Interviewer: The target is a carrier domain-containing protein from Alphaproteobacteria.

Target sequence: MQPDAIYPQLGEIFREVFADPSLVITPDTKSSDISGWDSGRMIELIVAAETEFGIRFTTRDVDGMAKVADFVRLIAQKTGSAP

Starting minibinder: SGPSPRSRREALRLIREAIRSLERAISEADPGETKFLNMMLDYAKKLDRLVVENPSRRAVLSAMVLAAYVARILRNQ

The two are predicted to dock like this:
């Protein structure tokens, strides 16, 4: 799946998880940029992305995420190799 | 209404097993590989406290969902 198709869908996940319909993500968005991005919201984001894109993340995948661009890169990689 | 006493007890059992498994995984991991494990542990401990102090159907479900997720991710990485 191409990044330009991933960003809109991931943006909807962020808006739902943070209950903020005005929330906009960018490639440089980090946890410090969004109020309330704690451990629980991070897990909700990961689980929602697994469901939406039909993929699975490892603990190493999540550990390597510093910003939204990293999230999108992993989704693109995993959906590019998924059945 | 609130959760049944049985579902509350089961959620506590499952989340406490998840906490033990996470603590074991953290103790065995390389120091630079514990970030997400600690996030899951932190949230699991919060859900344990919530189910003990202010149980609701949502809190019980959240604890059960997280416990299942932890079991899966630690088994099938």
């Amino acid at each position: 799946m191409q990044p330009d198709a991933i960003y809109p869908q991931l943006g909807e996940i962020f808006r739902e998880v943070f209950a903020d319909p005005s929330l906009v993500i960018t490639p440089d968005t980090k946890s410090s940029d969004i109020s309330g991005w704690d451990s629980g919201r991070m897990i909700e984001l990961i689980v929602a992305a697994e469901t939406e894109f039909g993929i699975r993340f490892t603990t190493r995948d999540v550990d390597g995420m510093a910003k939204v661009a990293d999230f999108v890169r992993l989704i693109a990689q995993k959906t590019g190799s998924a059945p | 209404s609130g959760p049944s006493p049985r579902s509350r007890r089961e959620a506590l059992r499952l989340i406490r097993e998840a906490i033990r498994s996470l603590e074991r995984a953290i103790s065995e991991a390389d120091p630079g590989e514990t970030k997400f494990l600690n996030m899951m542990l932190d949230y699991a401990k919060k859900l344990d406290r919530l189910v003990v102090e202010n149980p609701s159907r949502r809190a019980v479900l959240s604890a059960m969902v997280l416990a299942a997720y932890v079991a899966r991710i630690l088994r099938n990485q």

Designer: Every structure and binding outcome here is a computed prediction, not a measurement.

Interviewer: With the starting binder as the template, what comes of Lys35 to Arg, Tyr69 to Lys and Arg72 to Lys?

Designer: Predicted affinity falls, so the edits are dropped. Arg35 gains hydrogen bonds to the target's backbone, but position 69 leaves target Val47 and takes over the salt bridge to target Glu50 from position 72. The lost nonpolar contact may outweigh the polar gains.

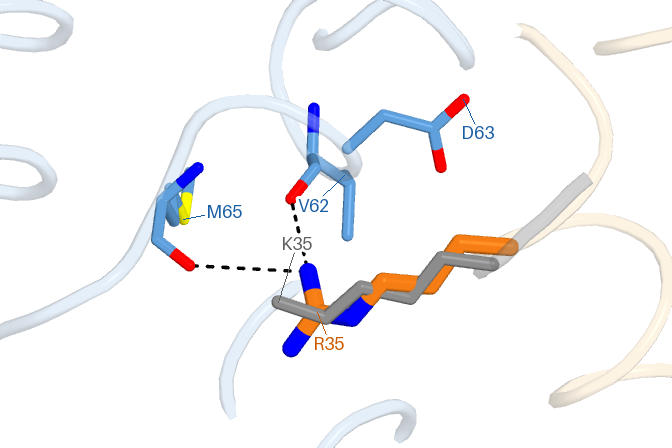
Lys35 to Arg, with the old side chain gray, the new one orange, and target Val62, Asp63 and Met65 blue. Here and below, any dashes link polar atoms that lie close in one sampled model; the description keeps to bonds found in a majority of the models.

Interviewer: What about Asp42 to Glu?

Designer: Predicted binding is about the same, and the template stays. The longer side chain hydrogen-bonds to target Ser39, which aspartate only grazes, but brings no evident advantage.

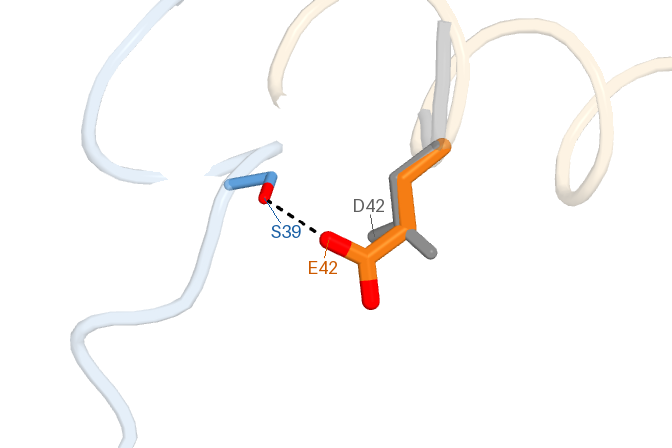
Asp42 to Glu beside target Ser39.

Interviewer: And Met40 to Leu, Tyr43 to Met and Ile73 to Ser?

Designer: These are predicted to weaken binding greatly. Leu40 and Met43 still meet the target's Ile43, but the tyrosine's contact with target Gly40 disappears, and the small serine scarcely reaches target Thr59. Poorer coverage by both binding helices is a plausible cause.

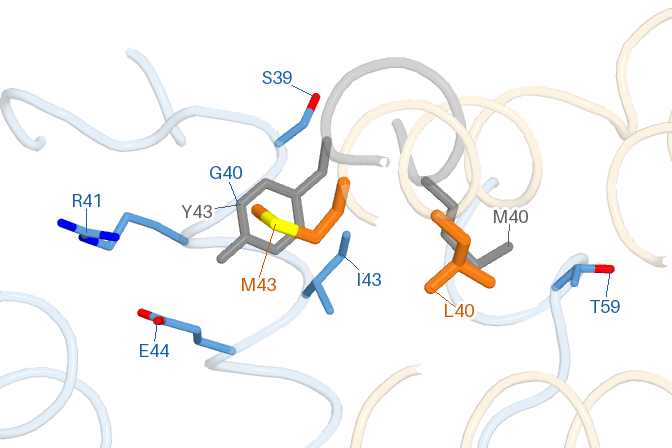
Tyr43 to Met and Met40 to Leu near target Gly40, Ile43 and Thr59.

Interviewer: How do Glu33 to Lys, Thr34 to Tyr and Asp42 to Asn fare?

Designer: Predicted affinity falls sharply. Reversing the charge at binder position 33 removes its salt bridge to target Arg60. The other edited positions have only marginal contacts to begin with, though that doesn't rule out a contribution.

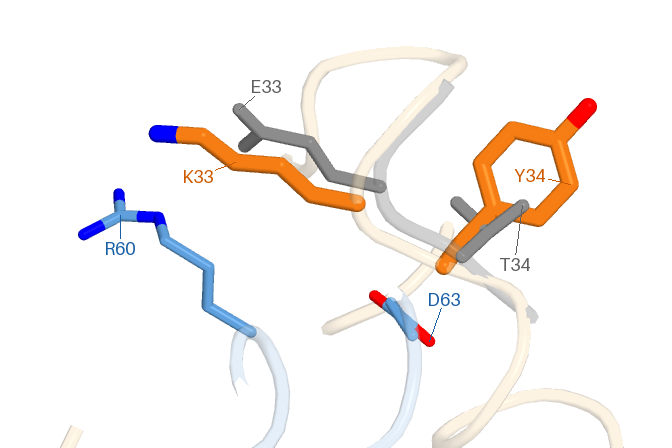
Glu33 to Lys and Thr34 to Tyr with target Arg60 and Asp63.

Interviewer: What happens with Met40 to Leu, Tyr69 to Leu and Arg72 to Leu?

Designer: Binding is predicted to weaken a great deal. Leu69 still rests against target Val47, but Leu72 gives up the arginine's salt bridge to target Glu50 and its contact with target Arg56. Binder Phe36 and Leu66 also lose the target's Ile43, suggesting a wider disturbance.

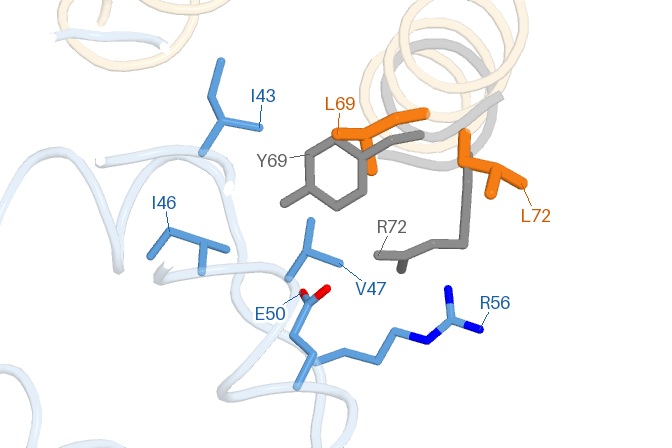
Tyr69 to Leu and Arg72 to Leu facing target Val47, Glu50 and Arg56.

Interviewer: And Glu33 to Asp with Phe36 to Leu?

Designer: The pair is predicted to weaken binding. Aspartate keeps the charge but loses the bridge to target Arg60. Leucine retains the target's Thr59 and Val62 but misses its Ile43. Both replacements are smaller, so reach may matter as well as chemical class.

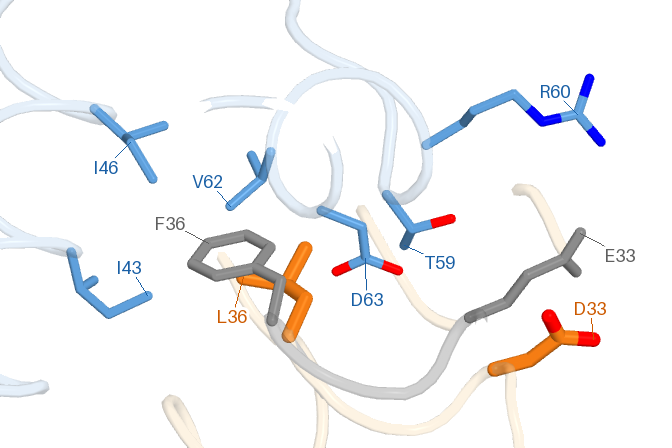
Phe36 to Leu and Glu33 to Asp with target Ile43, Thr59, Arg60 and Val62.

Interviewer: What does Thr34 to Tyr do alone?

Designer: Predicted affinity falls. Either residue only brushes target Asp63, but nearby contacts shift: target Arg60 now forms its salt bridge with binder Asp30 instead of Glu33. The bulky ring may act indirectly, by rearranging the adjoining loop.

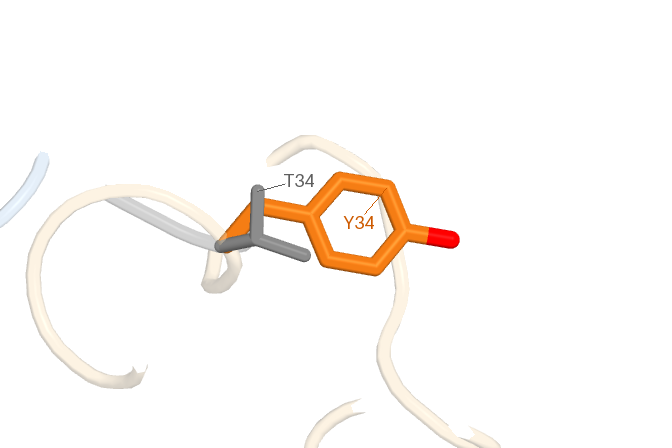
Thr34 to Tyr, with no target residue near enough to be drawn.

Interviewer: How about Tyr69 to Ile and Gln77 to Lys?

Designer: Predicted affinity holds roughly level, and the starting binder remains the template. Isoleucine preserves the nonpolar contact with target Val47. At the binder's tail, lysine loses the hydrogen bond to target Thr59, which suggests that bond is dispensable here.

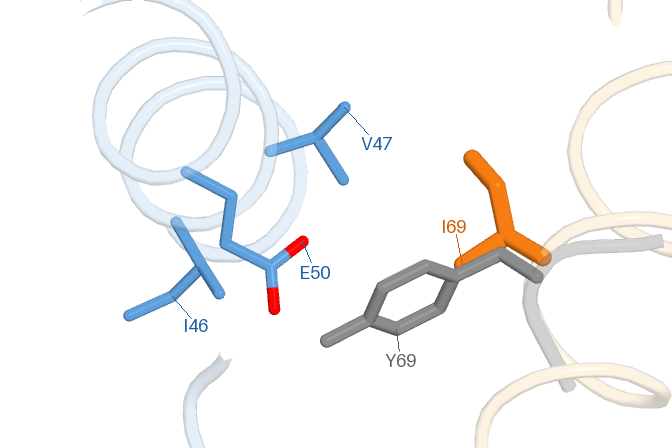
Tyr69 to Ile beside target Ile46, Val47 and Glu50.

Interviewer: What follows from Arg6 to Glu, Asp30 to Pro and Asn76 to Asp?

Designer: Predicted affinity rises, and this design becomes the template. Asp76, on the third helix, forms a salt bridge with target Arg56, where asparagine has no lasting contact. That pairing is the likeliest explanation, since positions 6 and 30 don't engage the target, but the edits aren't assessed separately.

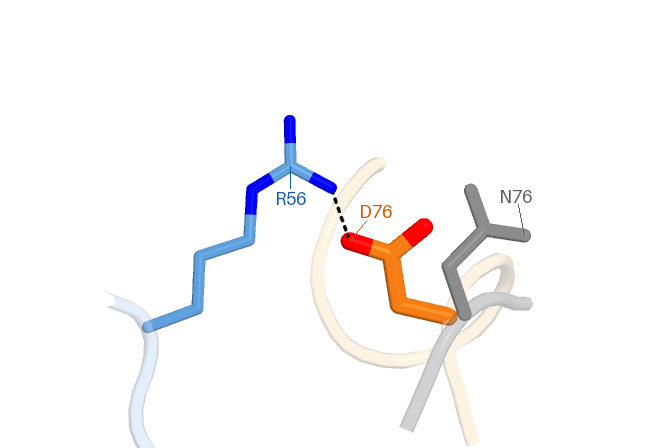
Asn76 to Asp beside target Arg56.

Interviewer: And Tyr69 to Phe?

Designer: It is predicted to strengthen binding and is carried forward. Without the hydroxyl, the ring extends its contacts from target Val47 to the target's Ile43 and Ile46, apparently settling better into this hydrophobic patch. Binder Arg72 also gains a hydrogen bond to the backbone of target Phe57.

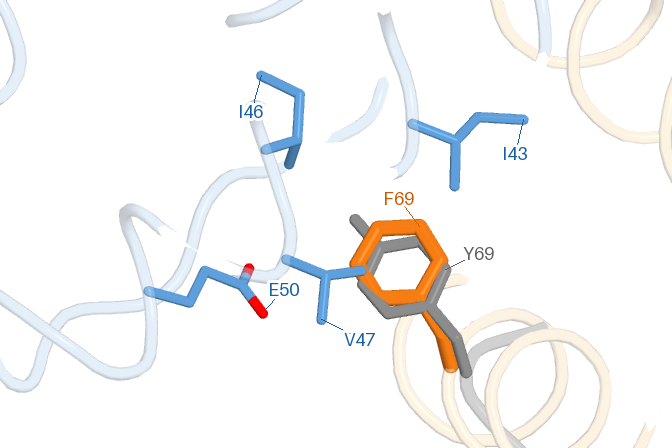
Tyr69 to Phe with target Ile43, Ile46, Val47 and Glu50.

Interviewer: What about Met39 to Leu, Met40 to Gln and Tyr43 to Val?

Designer: Predicted affinity drops steeply. In the template, these second-helix residues cover the target's Ser39, Gly40, Met42 and Ile43. The variant cannot be placed reliably on the target, so it is only an inference that added polarity and lost bulk spoil the fit.

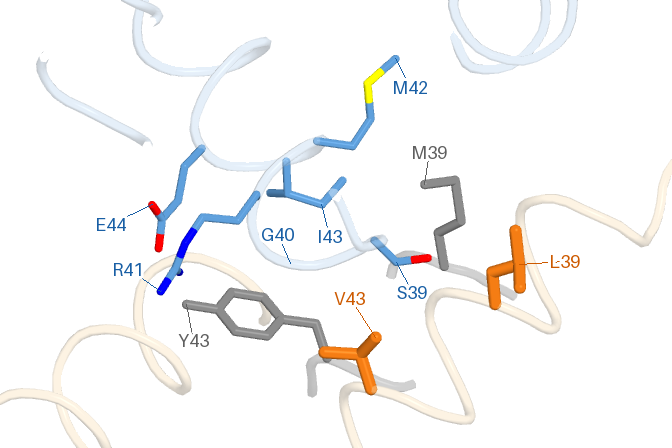
Tyr43 to Val and Met39 to Leu with target Ser39, Gly40, Met42 and Ile43.

Interviewer: How do Phe36 to His, Asp42 to Asn and Tyr43 to Gln compare?

Designer: They are predicted to weaken binding severely, and the bound arrangement becomes uncertain. In the template, Phe36 and Tyr43 both lie against the target's Ile43. More polar replacements probably suit that greasy surface poorly.

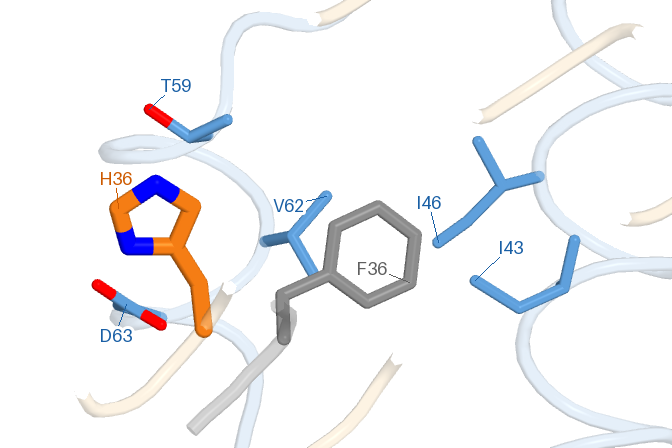
Phe36 to His with target Ile43, Thr59, Val62 and Asp63.

Interviewer: What comes of Met39 to Val with Phe69 to Tyr?

Designer: Predicted affinity rises, and both edits enter the template. The branched valine keeps methionine's contacts with target Ser39 and Met42 and adds target Ile43. Binder Phe36 gains target Met42, and binder Asp42 hydrogen-bonds to target Ser39, while Tyr69 retreats to target Val47. Only Val39 separates this design from the previous template with Tyr69, so the gain over that one belongs to valine, perhaps through a closer fit of the helix.

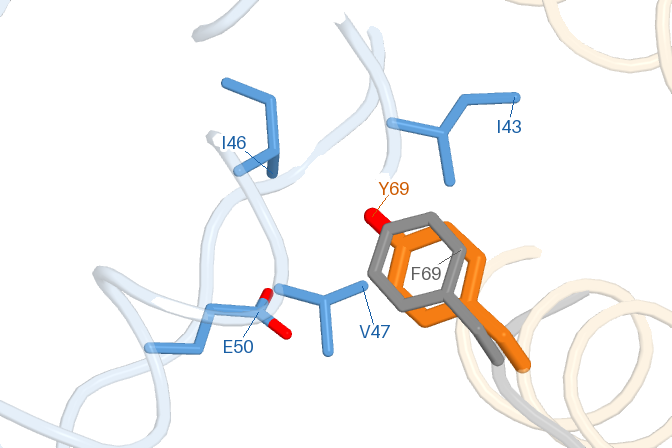
Phe69 to Tyr beside target Ile43, Ile46, Val47 and Glu50.

Interviewer: And Phe36 to Asn, Arg72 to Gln and Ile73 to Asn?

Designer: Predicted binding is far weaker, with no trustworthy placement of the binder. The edits remove the ring lying among the target's Met42, Ile43 and Val62, the charge paired with its Glu50, and the nonpolar side chain against its Thr59. Neutral amides presumably cannot fill all those roles.

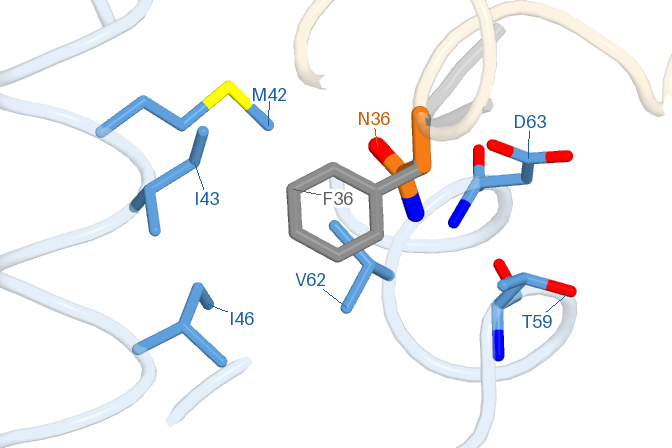
Phe36 to Asn, overlaid on the template's pose, with target Met42, Ile43, Thr59 and Val62.

Interviewer: What about Lys35 to His, Val39 to Lys and Gln77 to Thr?

Designer: Predicted affinity falls a long way. His35 stays against target Asp63, but Lys39 loses valine's close fit, and Thr77 lets go of target Thr59. Binder Asp42 also separates from target Ser39. A long, charged side chain at the largely nonpolar site of Val39 may be part of the cost.

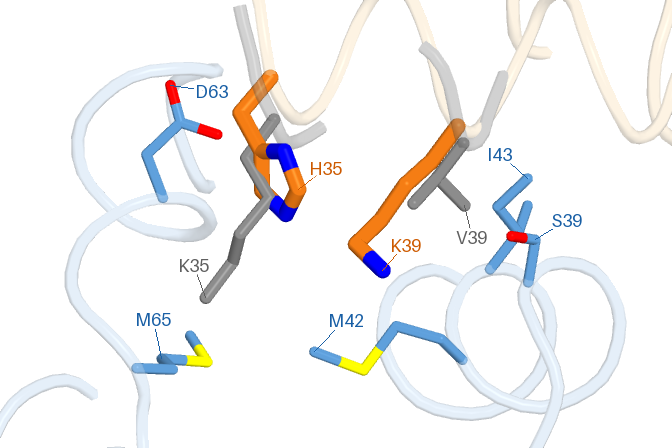
Val39 to Lys and Lys35 to His near target Ser39, Met42, Ile43 and Asp63.

Interviewer: And Lys35 to Phe with Val39 to Arg?

Designer: This design is predicted to weaken binding. Phe35 adds contact with target Met42, and Arg39 hydrogen-bonds to target Ser39. However, position 39 loses the target's Ile43 and binder Phe36 loses its hold on target Met42, so the new contacts seem a poor exchange.

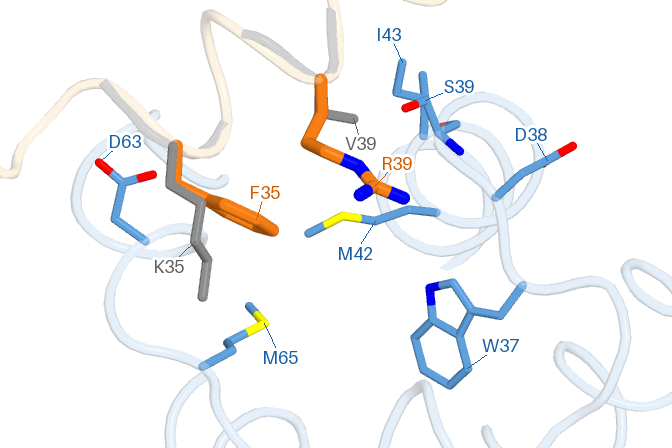
Val39 to Arg and Lys35 to Phe with target Ser39, Met42, Ile43 and Asp63.

Interviewer: What happens with Val39 to Arg, Asp42 to Leu and Arg72 to Glu?

Designer: There is a large fall in predicted affinity. Arg39 only skims the target, and Leu42 cannot keep the hydrogen bond to target Ser39. Glu72 pairs with target Arg56 in place of target Glu50, relieving a like-charge approach, while another appears between binder Arg58 and target Arg41. The new salt bridge evidently doesn't offset the losses.

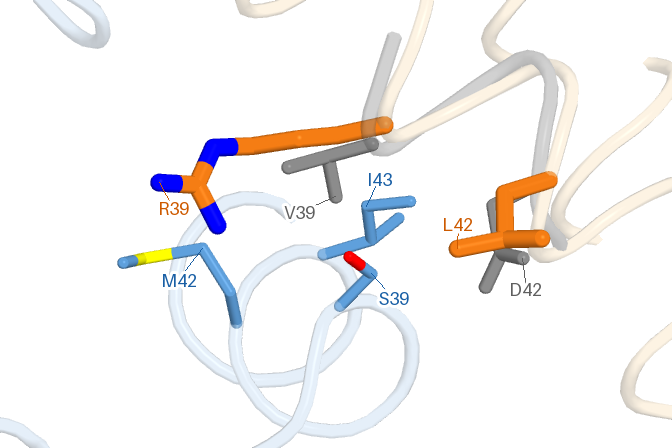
Val39 to Arg and Asp42 to Leu beside target Ser39, Met42 and Ile43.

Interviewer: How about Glu33 to Arg and Asp42 to Ala?

Designer: Binding is predicted to weaken. Arg33 puts a positive charge beside target Arg60, probably turning attraction into repulsion, and alanine gives up the hydrogen bond to target Ser39. Either could contribute.

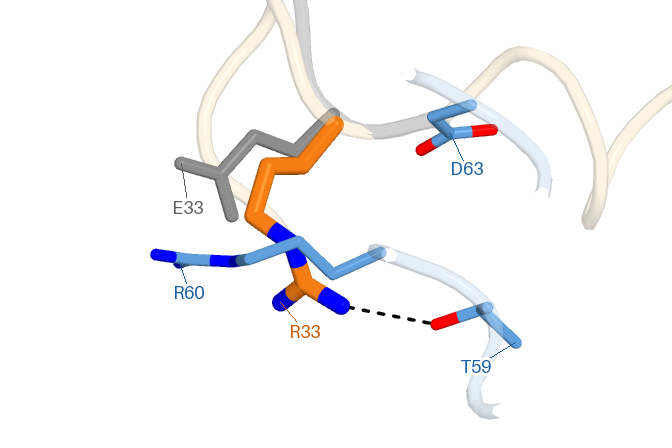
Glu33 to Arg with target Thr59, Arg60 and Asp63.

Interviewer: And Leu61 to Arg, Met64 to Tyr and Tyr69 to Leu?

Designer: Predicted affinity is essentially unchanged, so the template stays. Positions 61 and 64 remain off the interface. Leu69 shifts to the target's Ile43, and binder Val65 picks up target Val47. Such nonpolar contacts may balance losses elsewhere, including binder Glu33's bridge to target Arg60.

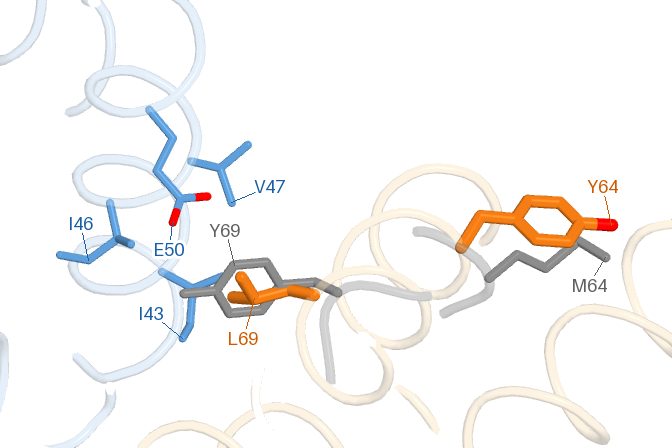
Tyr69 to Leu and Met64 to Tyr with target Ile43, Ile46 and Val47.

Interviewer: Which design ranks best overall?

Designer: The one that differs from the start by Arg6 to Glu, Asp30 to Pro, Met39 to Val and Asn76 to Asp. Its predicted binding is far stronger than the starting binder's, and its interface is modelled with confidence.

Final sequence: SGPSPESRREALRLIREAIRSLERAISEAPPGETKFLNVMLDYAKKLDRLVVENPSRRAVLSAMVLAAYVARILRDQ

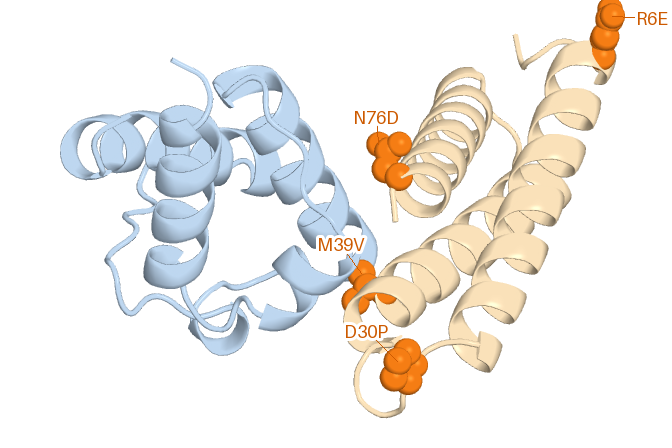
The final complex, with the target pale blue, the binder pale orange and side chains that differ from the start as orange spheres.

Interviewer: So what does this target want from a binder?

Designer: The predictions favor hydrophobic coverage of the target's Ile43 and its surroundings, supplied by binder Phe36, Val39, Met40, Tyr43 and Leu66, with Ile73 against target Thr59. That means aromatic rings at 36 and 43 and a compact nonpolar residue at 39. Position 69 suits a hydrophobic side chain near target Val47. Phenylalanine beats tyrosine there alongside Met39, but is untried with Val39.

Around this core, they favor complementary charges: binder Glu33 for target Arg60, binder Arg72 for target Glu50, and binder Asp76 for target Arg56. Aspartate or glutamate at binder position 42 can hydrogen-bond to target Ser39.

They disfavor tyrosine at 34, and designs with polar replacements in the core, a positive charge at 33 or 39, or no arginine at 72. Apart from the tyrosine, those warnings rest on combined edits, so each position's share is uncertain.